The site on this AsnC family protein poses a mixed chemical problem: aromatic and aliphatic side chains on its strands and loops lie among charged groups, and its helical part is rich in both acids and bases. A binder has to cover the nonpolar surface without leaving buried polar groups unpaired. All structures and binding effects described here are inferred by computation, and none has been observed in an experiment.

Target sequence: MDELDKRLITELRINGRASVPQLAELLGVARATAQKRLDRMIANGDIKGFTVRVRDDIGKDQIRAFMLIEMSGSSLKATISAIKRVPGLTGVFNTNGIWDVIAELEVSTISELNEVISTIRSLQGVSKSETFIMLGPA

Starting design, a minibinder of 66 residues: SEEAFERLEERKRRVMPMLNEEDREVYEEVFDKMLDIALHGNISEEDKLQLMRFIERILDRIEEQH

The two are predicted to dock like this:
Amino acid sequence: MDELDKRLITELRINGRASVPQLAELLGVARATAQKRLDRMIANGDIKGFTVRVRDDIGKDQIRAFMLIEMSGSSLKATISAIKRVPGLTGVFNTNGIWDVIAELEVSTISELNEVISTIRSLQGVSKSETFIMLGPA
Amino acid sequence: SEEAFERLEERKRRVMPMLNEEDREVYEEVFDKMLDIALHGNISEEDKLQLMRFIERILDRIEEQH
């Protein structure tokens, strides 16, 4: 995947309904070039698909957060297993060195959020954490 | 803004090669989720901006470690 392909994907992340003429104009290439690249990336799986997001009445008051977790000590596998058991997690990602774990959270209330953060921070082997909280529309 | 997002994407593309293949795959997935929320999420404009700044702090740390 070259620089032009990456730029095309970036524009489609911004506007998934961008037309081929719009993409060509934005990228400064011929329409045929933009079309060929788009078709190739869809066919080979570089672009896995397009989707819509619909209103989620069940999740309207959900609180989402990302938690960056730095771990210390020798029992990283056990600590990661303990993190994965904490209710409210929708994703757990292992990394190397910079942060050890990135957790994605979804809970219904601020009280539940604070409980999850406190639980993770209390686990043996968790040395530092940073949390980014998304409370929804203002 | 669209311009701020494009600059962030350009920066991400420059920083990600500093990671090994396994970390790059993980951070790519995580950044995709964060950017989708920033572009299309039902969150305030202030929170969108803060999420983009949060991504930049992660990129800063990757650069500092490599």
């Amino acid at each position: 995947m070259d620089e032009l392909d990456k730029r095309l994907i970036t524009e489609l992340r911004i506007n998934g309904r961008a037309s081929v003429p719009q993409l060509a104009e934005l990228l400064g290439v011929a329409r045929a070039t933009a079309q060929k690249r788009l078709d190739r990336m869809i066919a080979n799986g570089d672009i896995k698909g397009f989707t819509v997001r619909v209103r989620d009445d069940i999740g309207k008051d959900q609180i989402r957060a990302f938690m960056l977790i730095e771990m210390s000590g020798s029992s990283l596998k056990a600590t990661i297993s303990a993190i994965k058991r904490v209710p409210g997690l929708t994703g757990v990602f292992n990394t190397n060195g910079i942060w050890d774990v990135i957790a994605e959270l979804e809970v219904s209330t601020i009280s539940e959020l604070n409980e999850v953060i406190s639980t993770i921070r209390s686990l043996q082997g968790v040395s530092k954490s940073e949390t980014f909280i998304m409370l929804g529309p203002a | 803004s669209e311009e701020a997002f494009e600059r962030l994407e350009e920066r991400k593309r420059r920083v990600m090669p500093m990671l090994n293949e396994e970390d790059r795959e993980v951070y790519e997935e995580v950044f995709d989720k964060m950017l989708d929320i920033a572009l299309h999420g039902n969150i305030s404009e202030e929170d969108k901006l803060q999420l983009m700044r949060f991504i930049e702090r992660i990129l800063d740390r990757i650069e500092e470690q490599h």

The starting design, which cannot be placed on the target with confidence, serves as the first working design.

## Variant 1: Asn42Gly

Asn42Gly, in a binder loop, leaves the ranking essentially unchanged. Glycine removes an amide and frees the backbone, but neither version has a reliable binding geometry, so there are no contacts to compare. The working design keeps Asn42.

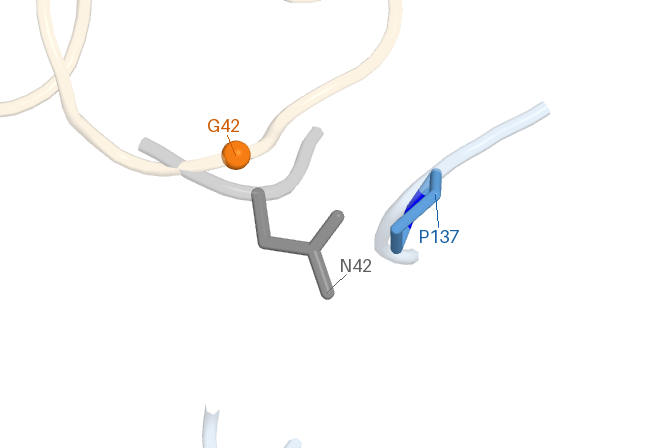
Asn42Gly near target Pro137, with the old side chain in gray, the new one in orange and target residues in blue. In every panel, a dashed line is a polar contact in that particular model; the text counts only contacts that most of the models share.

## Variant 2: Glu6Arg

With Glu6Arg in helix 1, predicted affinity is higher. The binder now takes a well-defined position, in which Arg6 forms a salt bridge with target Glu11 and lies against target Ile14. The charge reversal plausibly turns repulsion between acids into attraction, while the long arginine stem covers nonpolar surface. Arg6 is carried forward.

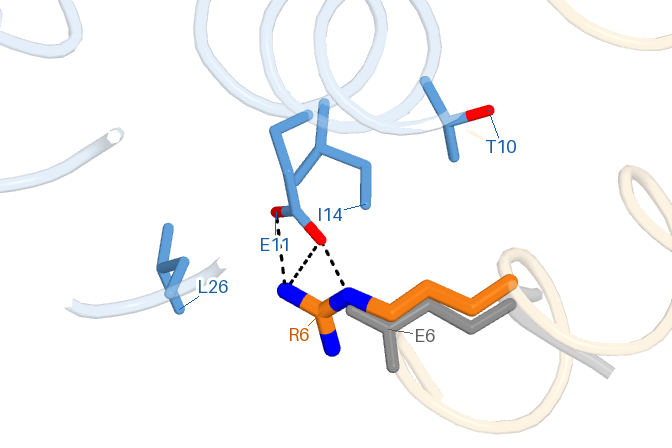
Glu6Arg with target Thr10, Glu11, Ile14 and Leu26.

## Variant 3: Val30Ala, Asn42Gly

Combining Val30Ala in helix 2 with Asn42Gly in the loop underperforms in silico. Val30 touches target Phe93 and Ile102, whereas alanine reaches only Phe93, and Gly42 keeps little of the contact with target Pro137. Elsewhere, binder Ile37 leaves target Arg64. Thinner packing may be the cost, though the two substitutions are not separated in this background. Neither is kept.

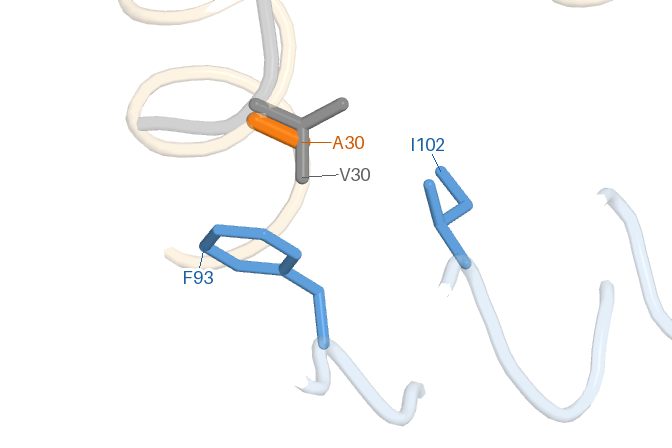
Val30Ala beside target Phe93 and Ile102.

## Variant 4: Arg13His, Glu29Ser, Asp32Leu, Leu39Tyr

Arg13His in helix 1, with Glu29Ser, Asp32Leu and Leu39Tyr in helix 2, ranks worse. Binder Arg13 pairs with target Glu3 and hydrogen-bonds to target Thr10; the shorter histidine does neither. Leu32 gives up the aspartate's salt bridge to the target's own Arg13, and Tyr39 also loses touch with that residue. Ser29 stays against target Phe93. The lost polar pairings are a likely cause, and the working design stands.

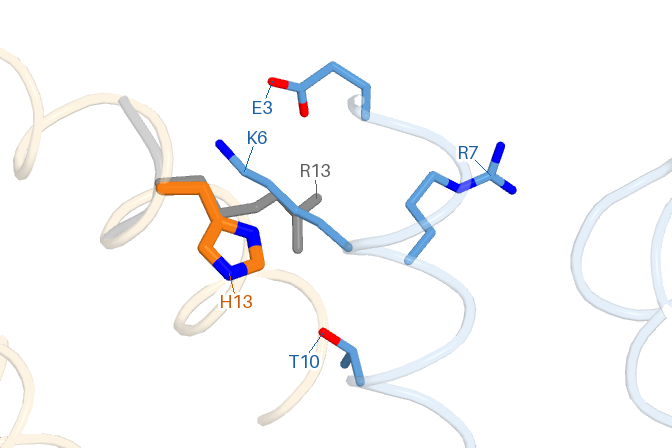
Binder Arg13His with target Glu3, Lys6, Arg7 and Thr10.

## Variant 5: Leu51Tyr

The predicted effect of Leu51Tyr, in helix 3, is strongly negative. Leu51 rests on target Phe132, and with tyrosine there the binder no longer has a dependable placement. A larger, rigid ring tipped with a hydroxyl probably fits this nonpolar spot poorly. Leu51 stays.

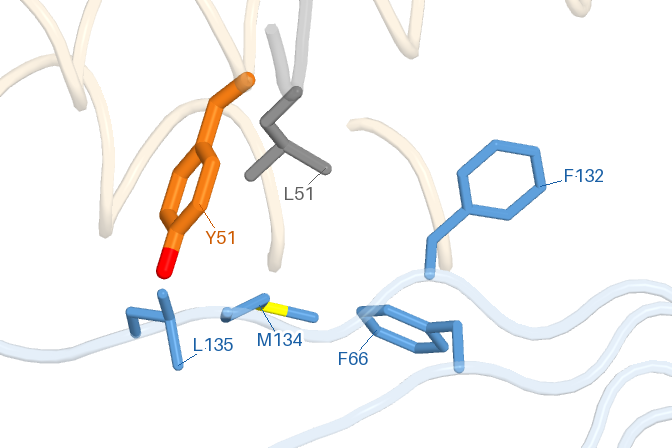
Leu51Tyr among target Phe66, Phe132, Met134 and Leu135.

## Variant 6: Lys33Leu, Ile62Trp

Lys33Leu in helix 2 and Ile62Trp in helix 3 together give far lower predicted affinity. In the working design, Lys33 lies along target Phe93 and pairs with target Glu104, while Ile62 meets target Ile98. The variant's geometry is too uncertain to read. Leucine cannot supply the salt bridge and tryptophan may be too bulky, so either could be responsible. Both are dropped.

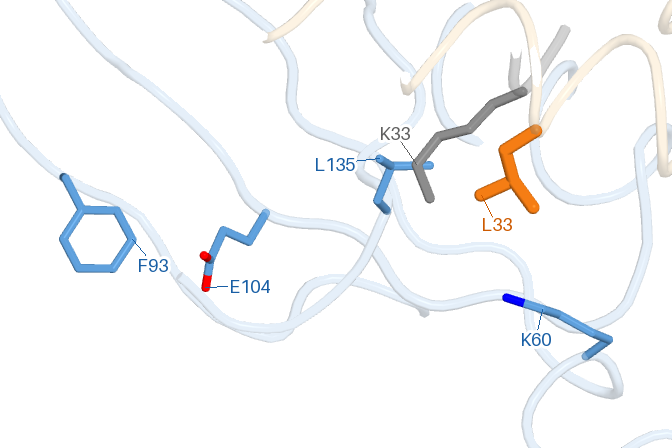
Lys33Leu with target Lys60, Phe93, Glu104 and Leu135.

## Variant 7: Glu29Gly, Ile37Tyr, His40Phe, Asp47Gln

Glu29Gly, Ile37Tyr and His40Phe in helix 2, joined by Asp47Gln in helix 3, outperform the working design in silico. Tyr37 retains the isoleucine's contacts with target Arg64 and Phe66, extends to Met134, and hydrogen-bonds to Arg64 and Glu104. Where Asp47 only skims the surface, Gln47 hydrogen-bonds to the backbone of target Ile133 and Leu135 and leans on Met134.

The other positions give something up. Gly29 hardly reaches target Phe93, and Phe40 stays on target Arg53 but loses the histidine's hydrogen bond to the backbone of target Arg13. Tyr37 and Gln47 look like the contributors, although this variant isolates neither. All four are carried forward.

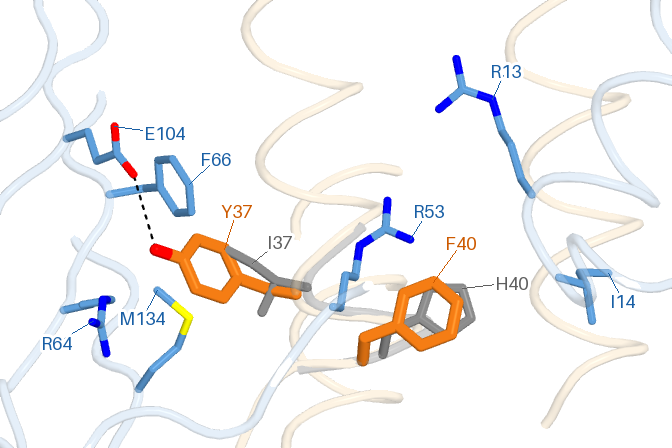
Ile37Tyr and His40Phe with target Arg13, Ile14, Arg53, Arg64, Phe66, Glu104 and Met134.

## Variant 8: Val26Gly

Val26Gly, in helix 2, ranks better. Valine sits against target Phe93 and Thr95, while glycine just brushes that stretch, and binder Val30, a turn along, gains contact with target Phe66. Glycine usually costs helix stability, but removing a branched side chain here may let the helix settle more closely on the target. Gly26 joins the working design.

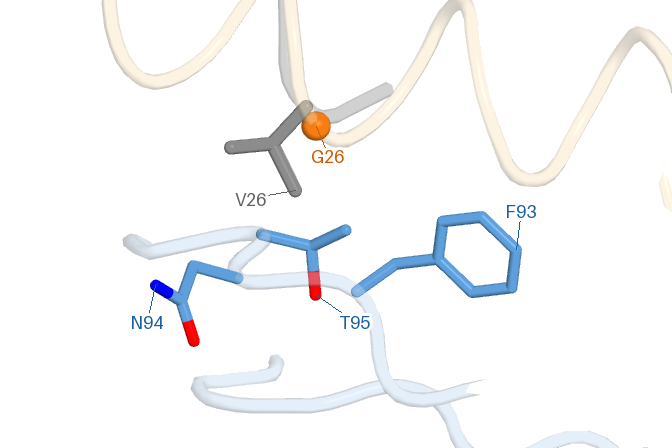
Val26Gly beside target Phe93, Asn94 and Thr95.

## Variant 9: Gln47Leu

Predicted affinity is lower with Gln47Leu in helix 3. Leucine makes nonpolar contact with target Phe132, Met134 and Leu135, but it has no amide to bond with the backbone of Ile133 and Leu135. Since this is the only substitution, it suggests that those hydrogen bonds are worth more than the added packing. Gln47 is retained.

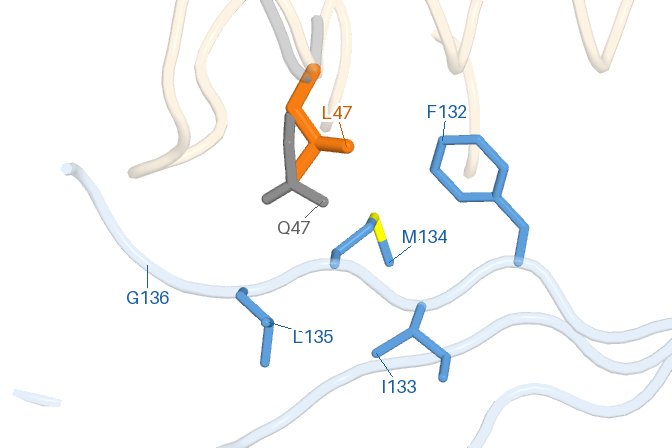
Gln47Leu along target Phe132, Ile133, Met134, Leu135 and Gly136.

## Variant 10: Arg13Trp, Asp23Thr, Gln50Tyr, Arg61Tyr

Spread over all three helices, Arg13Trp, Asp23Thr, Gln50Tyr and Arg61Tyr have a negative predicted effect. Trp13 covers target Met1, Lys6 and Ile9 but forfeits the polar links to Glu3 and Thr10. Thr23 preserves the hydrogen bond to target Asn96, Tyr50 remains on target Phe132, and Tyr61 keeps target Ile98 while exchanging Trp99 for Gly97. As in variant 4, losing binder Arg13 is a plausible but unproven cause. None of these is adopted.

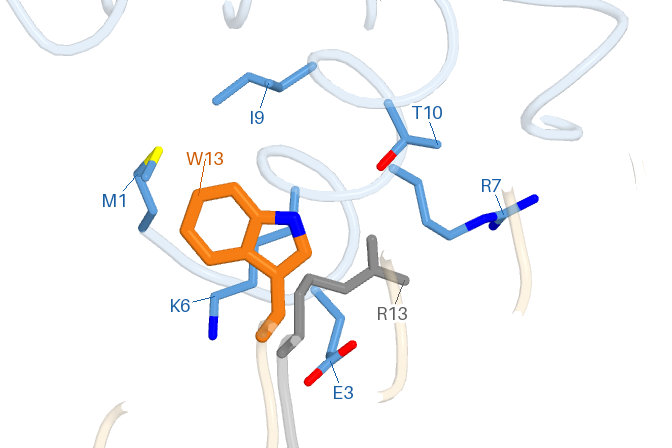
Binder Arg13Trp with target Met1, Glu3, Lys6, Arg7, Ile9 and Thr10.

## Variant 11: Arg6Thr, Gln47Asn

Arg6Thr in helix 1 with Gln47Asn in helix 3 ranks far worse. No trustworthy arrangement of the complex remains. Threonine cannot replace the salt bridge to target Glu11, and asparagine, a methylene shorter than glutamine, may fall short of the backbone at target Ile133 and Leu135. Weakening separate anchors at once could explain the size of the drop. The working design is unchanged.

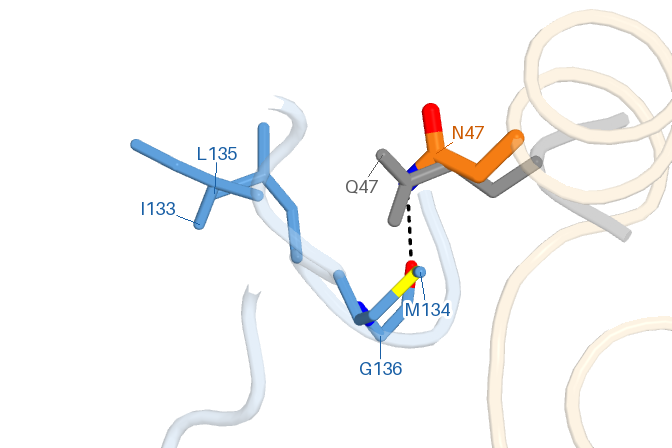
Gln47Asn near target Ile133, Met134, Leu135 and Gly136.

## Variant 12: Glu2Asn, Phe5Leu, Val30Ala

For Glu2Asn and Phe5Leu in helix 1, plus Val30Ala in helix 2, the predicted effect is positive. Asn2 and Leu5 both stay on target Ile14, though leucine lacks the phenylalanine's reach to target Thr10 and Arg13. Binder Glu9 trades a hydrogen bond with target Thr10 for a salt bridge with target Arg13. Ala30 releases target Phe66 but holds Phe93 and Ile102, and binder Lys33 gains contact with Phe93.

In variant 3, Ala30 misses target Ile102. The substitutions adopted since then, including Gly26 and Gly29, may bring helix 2 close enough for a methyl group to suffice. Credit cannot be divided here, and all three substitutions go forward.

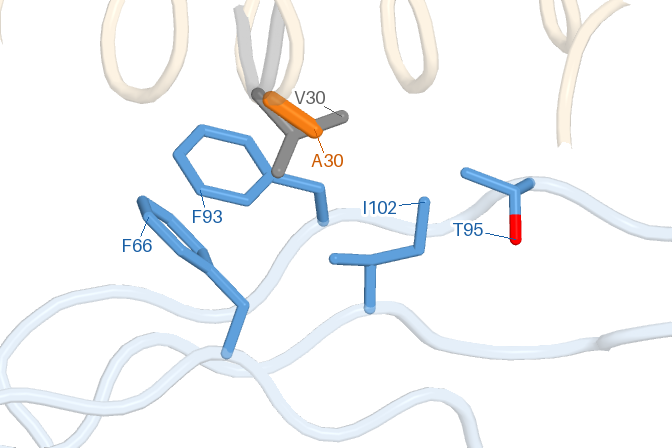
Val30Ala with target Phe66, Phe93, Thr95 and Ile102.

## Variant 13: Glu9Leu, Phe40Gln, Gln47Met

The set of Glu9Leu, Phe40Gln and Gln47Met, one per helix, underperforms in silico. Leu9 picks up target Ile14 but cannot pair with target Arg13. Gln40 makes no lasting contact in place of the ring on target Arg53, and binder Asp36 loses its salt bridge to that arginine. Met47, like leucine earlier, offers packing without backbone hydrogen bonds. The extra nonpolar contact apparently fails to repay these losses, and the variant is set aside.

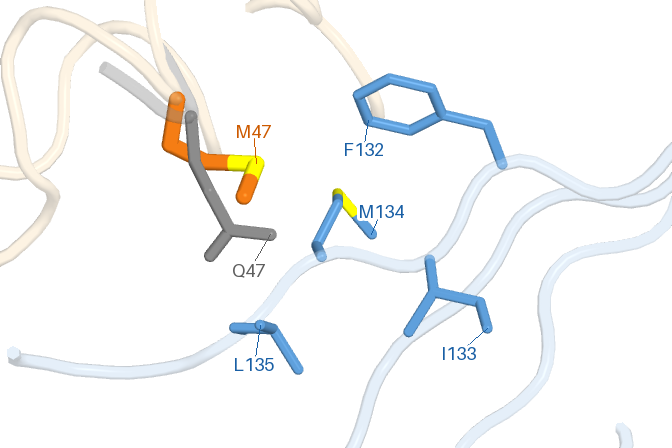
Gln47Met beside target Phe132, Ile133, Met134 and Leu135.

## Variant 14: Arg13Lys, Leu39His, Gln47Ser

With Arg13Lys, Leu39His and Gln47Ser, again one per helix, predicted affinity is much lower. Lys13 keeps the positive charge yet loses target Glu3 and Thr10 and only grazes Lys6. His39 holds target Ile14 but not target Arg13. Ser47 bonds to the backbone of target Leu135 but no longer to Ile133. Binder Ser44 gains a backbone hydrogen bond to target Leu135, while binder Tyr37 loses its bond to target Arg64. The losses probably add up, and nothing is kept.

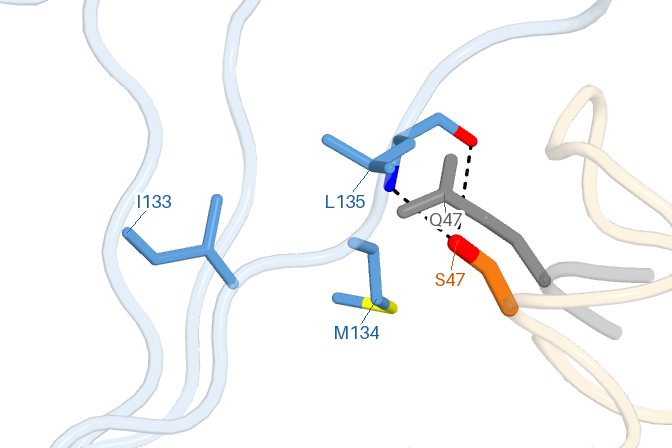
Gln47Ser with target Ile133, Met134 and Leu135.

## Variant 15: Asp23Pro, Lys33Arg

Asp23Pro and Lys33Arg, both in helix 2, rank better. Pro23 gives up a hydrogen bond to target Asn96 and rests on Thr95 instead. Arg33 has the same target partners as lysine, lying across Phe66 and Phe93 and pairing with Glu104. Binder Ile62 also regains target Ile98. The contacts do not clearly explain the gain, though proline can suit the start of a helix and a flat guanidinium group can suit aromatic neighbors. Both enter the working design.

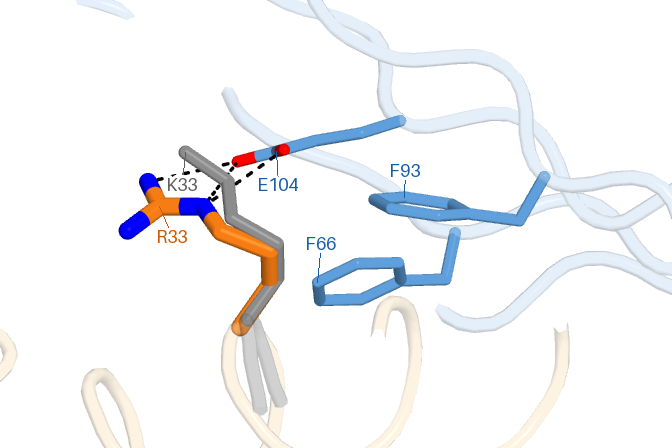
Lys33Arg among target Phe66, Phe93 and Glu104.

## Variant 16: Ala30Val

Ala30Val, which restores the original residue in helix 2, has a large negative predicted effect. Valine adds target Phe66 and Glu104 to the alanine's contacts with Phe93 and Ile102, but binder Arg33 comes off both aromatic rings. Valine is acceptable in earlier working designs, so the penalty seems to depend on its surroundings, perhaps through competition with Arg33 for space. Ala30 stays.

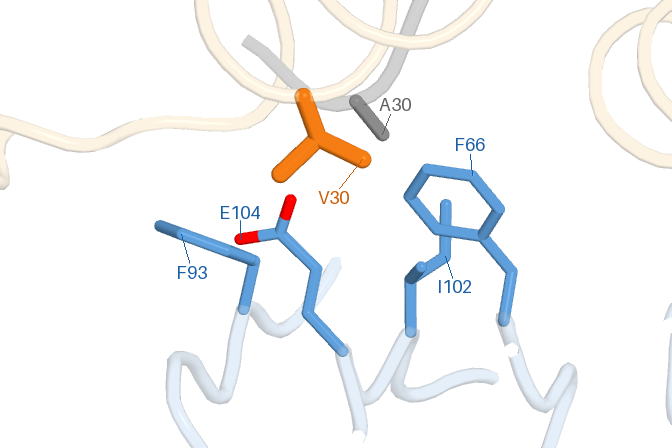
Ala30Val with target Phe66, Phe93, Ile102 and Glu104.

## Variant 17: Leu35Ile

Leu35Ile, in helix 2, is about neutral in silico. Either isomer lies against target Arg13, and a new backbone hydrogen bond between binder Asp32 and that residue brings no evident benefit. The working design keeps Leu35.

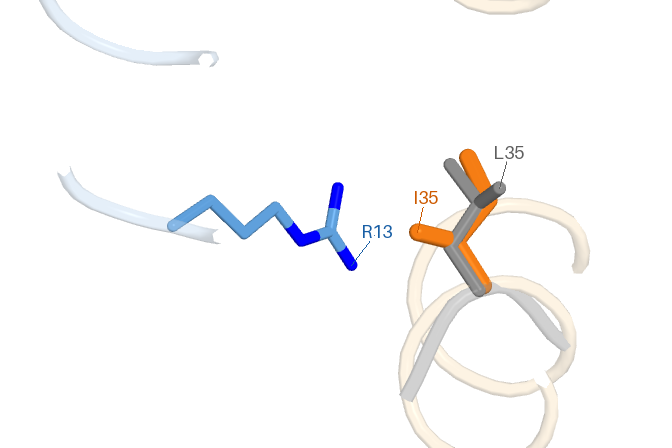
Leu35Ile beside target Arg13.

## The final design

Variant 15 is the best design overall and ranks far better than the start, with a confidently predicted interface. It carries Glu2Asn, Phe5Leu, Glu6Arg, Asp23Pro, Val26Gly, Glu29Gly, Val30Ala, Lys33Arg, Ile37Tyr, His40Phe and Asp47Gln.

Final sequence: SNEALRRLEERKRRVMPMLNEEPREGYEGAFDRMLDYALFGNISEEQKLQLMRFIERILDRIEEQH

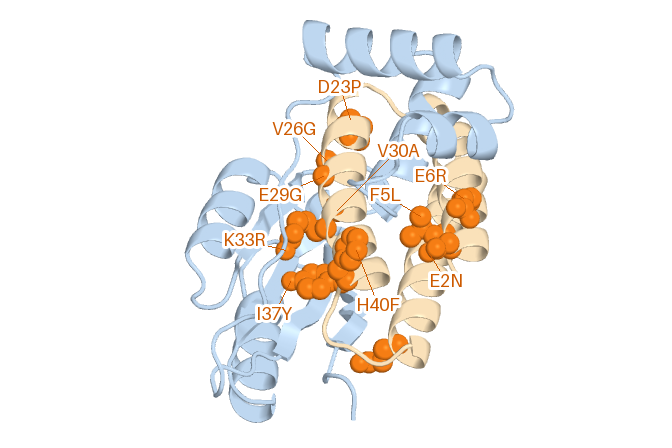
The whole final complex, with the target in pale blue, the binder in pale orange and side chains that differ from the start as orange spheres.

## What the target wants

Against the target's helical region, the predictions favor matched charges: binder Arg6 for target Glu11, binder Arg13 for target Glu3 and Thr10, and binder Glu9 and Asp32 for target Arg13. Only Arg6 is tested alone, but every variant that removes one of these residues ranks worse.

Over target Phe66, Phe93 and Ile102, they favor small residues on helix 2 next to longer ones that combine packing with a polar tip. That means glycine at binder position 26 and, in the final context, alanine at 30, with Arg33 and Tyr37 reaching target Glu104. Support for those last two comes from combined substitutions.

On helix 3, they favor glutamine at 47 to bond with the backbone of target Ile133 and Leu135, and leucine at 51 against target Phe132. They argue against tyrosine at 51, valine at 30 beside Arg33, shorter or nonpolar residues at 47, and giving up salt bridges merely to add hydrophobic contact.